Q: How does a small protein hold on to a surface where greasy side chains lie among charged ones, and covering either means displacing water? That is the problem at this site on a Pseudomonas exonuclease.

The target is: MERPSFFVDFEASGIAPDSYPIEVAVVSSETSFSSLIRPARYWTHWSFDAQDMHGLTQDQLHQEGDTPVVVARNMNQLFSGQVLCSDSPQDSFWFDVLFEAADLLPMFELKPLEVFVGREAASEIYRRLPTTRHHRASNDATALMNACRAFFEA

The starting minibinder is: PSEEAIRELRSLLRKLRRLREEGASFEEKKEVVRQIIEIFRSFDPEDEEVKELEKFHEEAPEEDIPDIERFILRIGSRYFREFWEEKERRR

Predicted starting complex, target first:
Amino acid sequence: MERPSFFVDFEASGIAPDSYPIEVAVVSSETSFSSLIRPARYWTHWSFDAQDMHGLTQDQLHQEGDTPVVVARNMNQLFSGQVLCSDSPQDSFWFDVLFEAADLLPMFELKPLEVFVGREAASEIYRRLPTTRHHRASNDATALMNACRAFFEA
Amino acid sequence: PSEEAIRELRSLLRKLRRLREEGASFEEKKEVVRQIIEIFRSFDPEDEEVKELEKFHEEAPEEDIPDIERFILRIGSRYFREFWEEKERRR
Repeated sequence: MERPSFFVDFEASGIAPDSYPIEVAVVSSETSFSSLIRPARYWTHWSFDAQDMHGLTQDQLHQEGDTPVVVARNMNQLFSGQVLCSDSPQDSFWFDVLFEAADLLPMFELKPLEVFVGREAASEIYRRLPTTRHHRASNDATALMNACRAFFEA
Repeated sequence: PSEEAIRELRSLLRKLRRLREEGASFEEKKEVVRQIIEIFRSFDPEDEEVKELEKFHEEAPEEDIPDIERFILRIGSRYFREFWEEKERRR
């Protein structure tokens, strides 16, 4: 059993074959990183049901987001050699889409929580997640970190 | 559908979209469509929609590529939803 140090979450344009990441966050006990992601020109999917949940607009992403290459480069610089913990195997899809658009090789890895702590411990940690979930990446990554801390310090 | 095949499908869909935006050759776009059809056939070789897509693709001129992409997205959405729902149940 290994305690994760870094927790990652992605938000996406929706759940569809042609969807893409729109926000990423990585948190630890000492630091946090978050970024909106400016859609690549060929990223055209948009779910308004998803927008109702995360509250981000396409205009906001284009105006405030960093390009995929800038986001990916920053993440490589900050997290090189680390293994980031996610609560969903689907985060690896968004990770792959981001780095494909950036045309960079990732210098860090993502692994689901159960790889760190085993399936039984992961289930117990998931039960500690708040019943009211935020739909922004930093809030969701922080919730997982806090649930994990509560499990290990109990 | 296997996670590996779903990942490849998504990658090919993004490649097709990119090739269209960049004005790539008809041959390049058609080859990507062929690869997507192979993935669909690996999910279910008896899928009626996939059989229709394959016939359409064999005969389609370049101006029909947007219609082919729309057809691909409809089929892909069905398989992606099945995969996504299975993963949520196992979490």

A: Comparing mutants is a way in, though every structure and outcome here comes from a model's prediction and none from an experiment. The starting design, our current lead, has no reliable placement on the target.

Q: What does F80D do, in the binder's helix 4?

A: Predicted affinity decreases. An aromatic ring gives way to a small acid, but neither version docks convincingly, so contacts cannot explain the drop.

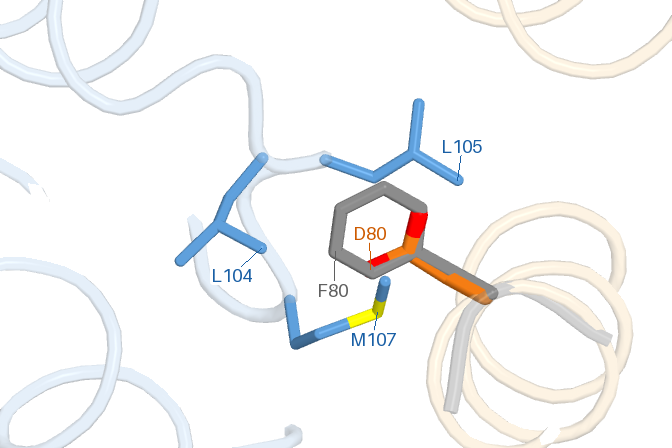
F80D near target Leu104, Leu105 and Met107, with the old binder laid onto the new pose, the old side chain gray, the new orange and target residues blue. Throughout, dashed lines are the polar contacts of just the one model drawn; some don't hold up in repeat predictions, and the text doesn't count them.

Q: And G76N with W84A, on the same helix?

A: The pair comes out behind in the prediction. It adds an amide and removes a large ring, and with both poses uncertain and the swaps made together, neither can be singled out.

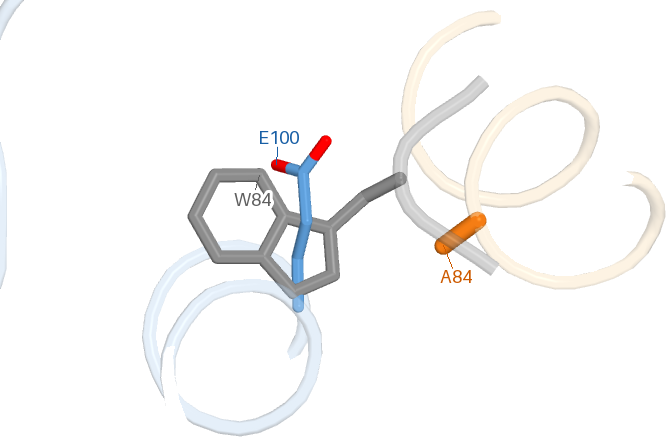
W84A beside target Glu100, with the old binder overlaid on the new pose.

Q: What about S77F, also in helix 4?

A: The modelled interaction gets weaker. A small hydroxyl side chain becomes a bulky ring, with no dependable pose to show why that matters.

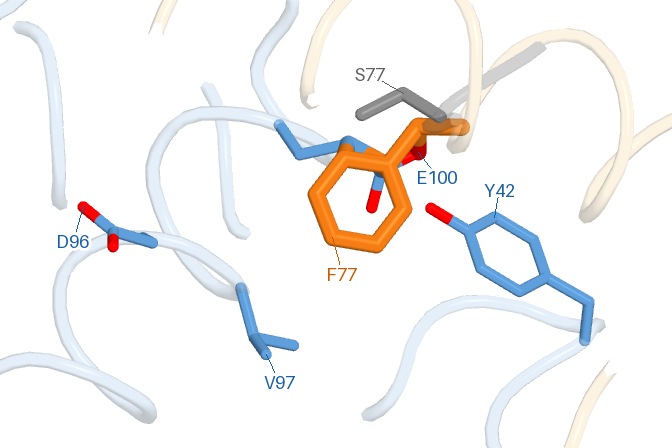
S77F with target Tyr42, Asp96, Val97 and Glu100, the old binder superimposed on the new pose.

Q: Over in helix 1, how does L13R fare?

A: It is predicted to diminish binding. Charge replaces a nonpolar side chain, but the binder's placement remains unresolved, and so does the cause.

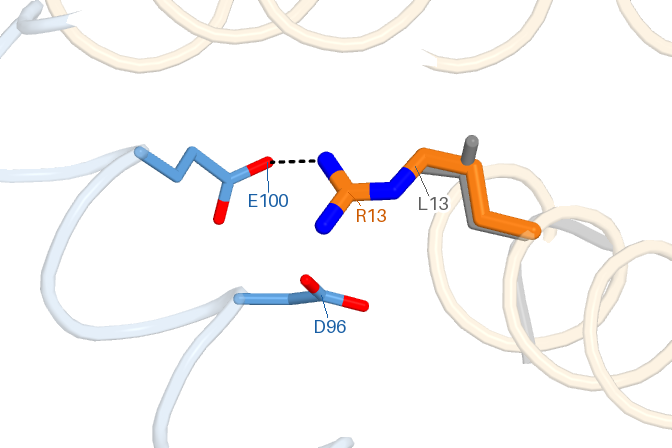
L13R near target Asp96 and Glu100, with the old binder fitted onto the new pose.

Q: Back in helix 4, what does S77I give?

A: Predicted affinity decreases, again without a trustworthy pose. Both larger, greasier replacements trail Ser77, which may mean this position prefers something small or polar.

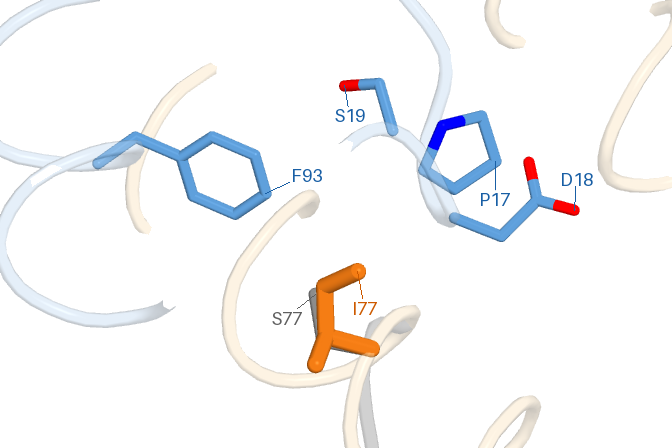
S77I among target Pro17, Asp18, Ser19 and Phe93, with the old binder aligned to the new pose.

Q: What happens with R91I, in the binder's terminal loop?

A: The prediction is essentially unchanged. This mutant can be placed, with Ile91 against the ring of target Tyr126, but that brings no clear advantage. The starting design remains the current lead.

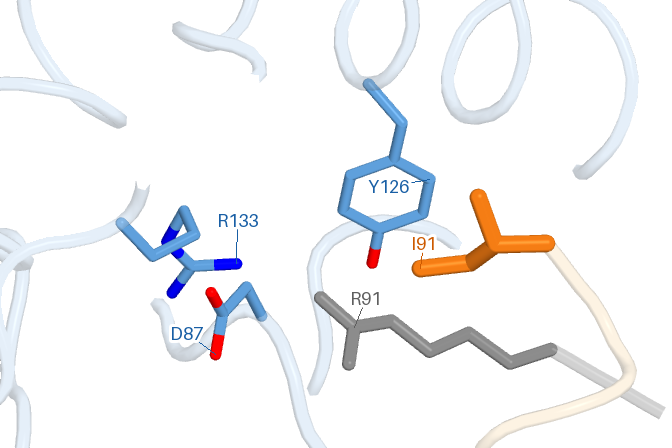
R91I with target Asp87, Tyr126 and Arg133.

Q: And the charge reversal R81E, in helix 4?

A: Predicted affinity increases, making this the current lead. Where the starting design has no settled pose, this one does, with Glu81 just grazing target Ile15. So faint a contact does not explain the gain, and the altered charge may act indirectly.

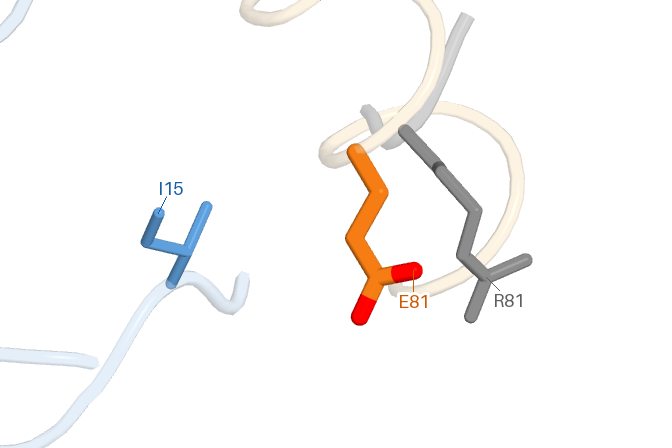
R81E beside target Ile15.

Q: From there, what about E3N in helix 1 together with E81D?

A: That mutant falls far behind in the prediction. In the current lead, binder Glu3 only brushes target Ser92, as Glu81 does target Ile15, yet with both swaps the pose becomes uncertain. Either could be responsible.

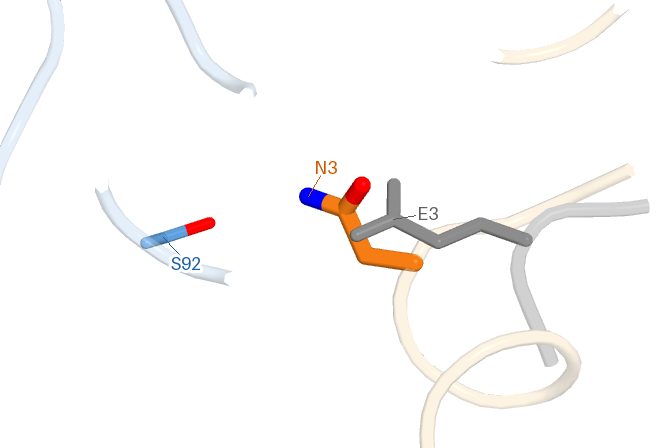
E3N beside target Ser92.

Q: How does R10K, in helix 1, compare?

A: The modelled interaction gets much weaker. Binder Arg10 lies against target Phe93 and Val97 and forms a salt bridge with Glu100, whereas lysine leaves no reliable pose. Positive charge alone is apparently not what this position needs.

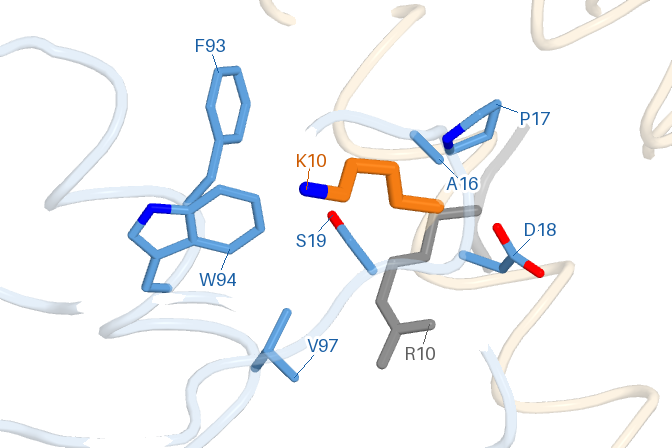
R10K amid target Ala16, Pro17, Phe93, Trp94 and Val97.

Q: And R10L?

A: It is predicted to boost binding greatly, and joins R81E in the current lead. Leu10 gives up the salt bridge and nestles against target Pro17 and Phe93, whose rings plausibly suit a hydrocarbon better than either charged side chain. Target Glu100 gains a hydrogen bond from binder Ser11, while binder Glu3 and Arg14 now meet target Phe93 and Val97, respectively. Some packing is lost: binder Arg14 with target Glu100, Phe80 with target Phe93, and Arg91 with target Tyr126.

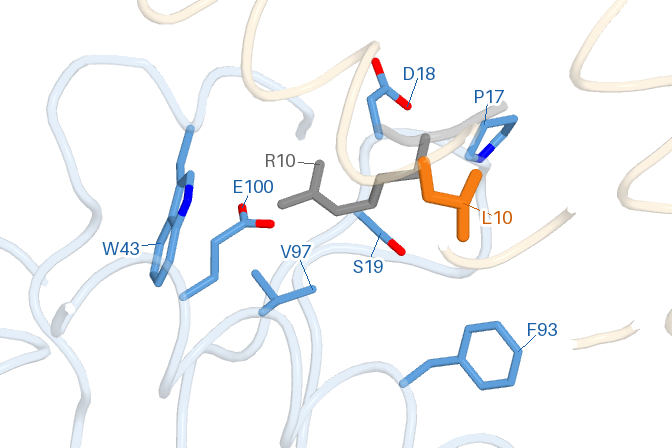
R10L amid target Pro17, Phe93, Val97 and Glu100.

Q: What does W84L do in helix 4?

A: Predicted affinity holds about level, so the swap is set aside. Trp84 covers target Pro89, Gln90 and Phe93, and the smaller leucine keeps only the first two. Binder Glu3 also leaves that phenylalanine. Perhaps in compensation, binder Phe80 picks up target Phe93 and Trp94, and binder Arg17 reaches target Tyr42.

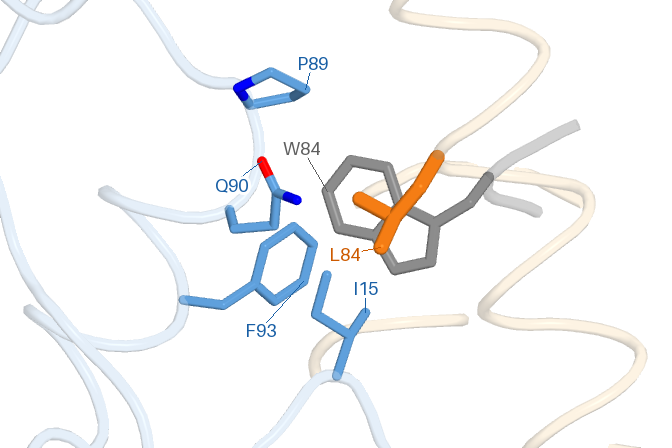
W84L with target Ile15, Pro89, Gln90 and Phe93.

Q: What about R14V, in helix 1?

A: Predicted affinity decreases sharply. Binder Arg14 rests on target Val97 and pairs its charge with Glu100, while the valine mutant cannot be placed with confidence. Valine presumably lacks both the reach and the charge for that double role.

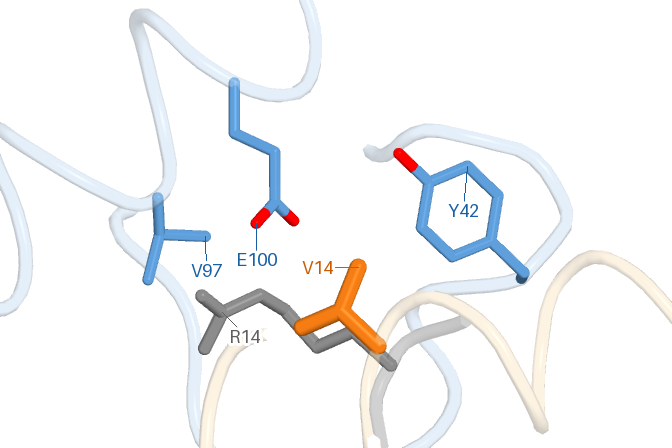
R14V near target Tyr42, Val97 and Glu100, with the mutant laid onto the earlier design's pose.

Q: And R17V, a turn further along?

A: This comes out far behind in the prediction. Binder Arg17 packs against target Asp18, makes a salt bridge with it and hydrogen-bonds to Thr44, whereas valine merely skims target Tyr42. Binder Glu21 also loses its packing and salt bridge with target Arg41. Binder Arg91 regains target Tyr126, but the lost polar contacts seem to count for more.

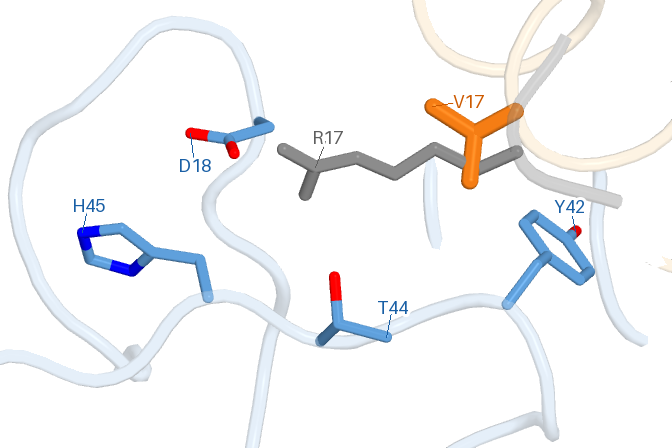
R17V with target Asp18, Tyr42, Thr44 and His45.

Q: What if R17K is combined with W84L?

A: The modelled interaction gets stronger, and both swaps enter the current lead. Lys17 keeps arginine's contacts with target Asp18 and Thr44, as valine does not, and adds packing against Tyr42. Leu84 retains only target Gln90. Binder Phe80 trades target Ile15 for Phe93, which binder Glu3 releases, and binder Arg91 meets target Tyr126. Since W84L alone is about neutral, lysine probably supplies the gain, though it may need Leu84 to do so.

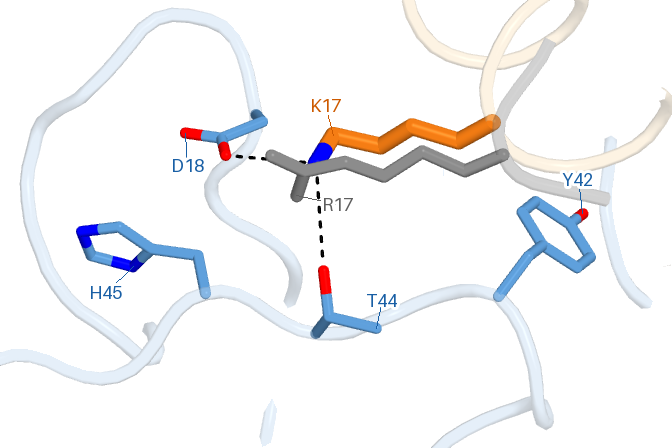
R17K with target Asp18, Tyr42, Thr44 and His45.

Q: How does L13I, in helix 1, turn out?

A: It comes out ahead in the prediction and is kept. Leu13 sits against target Pro17 and Asp18, while Ile13 scarcely reaches them, and binder Glu21 gains contact with target Tyr42. The different branching might let neighbours settle more comfortably, but the contacts do not establish that.

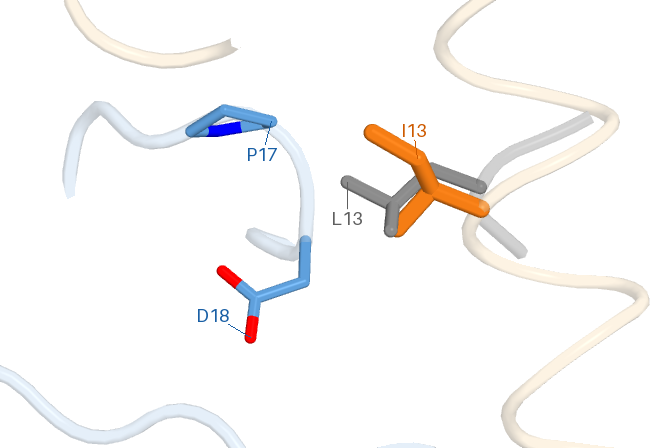
L13I beside target Pro17 and Asp18.

Q: Which design ranks highest overall?

A: The one carrying R10L, L13I, R17K, R81E and W84L. It is far ahead of the start in the prediction, with a confidently modelled interface.

Its sequence is: PSEEAIRELLSLIRKLKRLREEGASFEEKKEVVRQIIEIFRSFDPEDEEVKELEKFHEEAPEEDIPDIERFILRIGSRYFEEFLEEKERRR

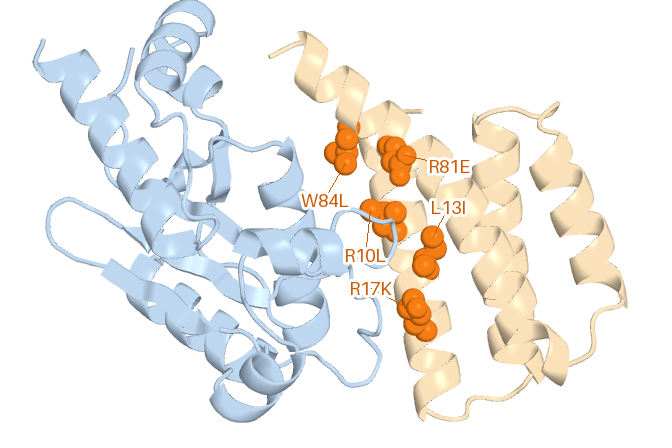
The whole complex, with the target pale blue, the binder pale orange and side chains that differ from the start as orange spheres.

Q: So what does this target want from a binder?

A: The predictions favor a nonpolar centre flanked by matched charges, presented by helices 1 and 4. Binder Ile6, Leu10, Phe80 and Phe83 gather around target Phe93, with Leu10 and Phe80 also covering target Pro17. At binder position 10, leucine is much preferred to arginine or lysine.

Around that centre, they favor long positive side chains: binder Arg14 for target Glu100, and Lys17 for target Asp18. The model also pairs binder Arg7 with target Asp96 and binder Glu21 with target Arg41, though no swap tests these. Isoleucine is preferred to leucine at binder position 13, and glutamate to arginine at 81, despite little direct contact. Position 84 tolerates tryptophan or leucine.

The clearest things to avoid in the predictions are valine at binder position 14 or 17 and lysine at 10. Aspartate at 80, arginine at 13 and bulky nonpolar residues at 77 are also disfavored, though those comparisons rest on uncertain poses.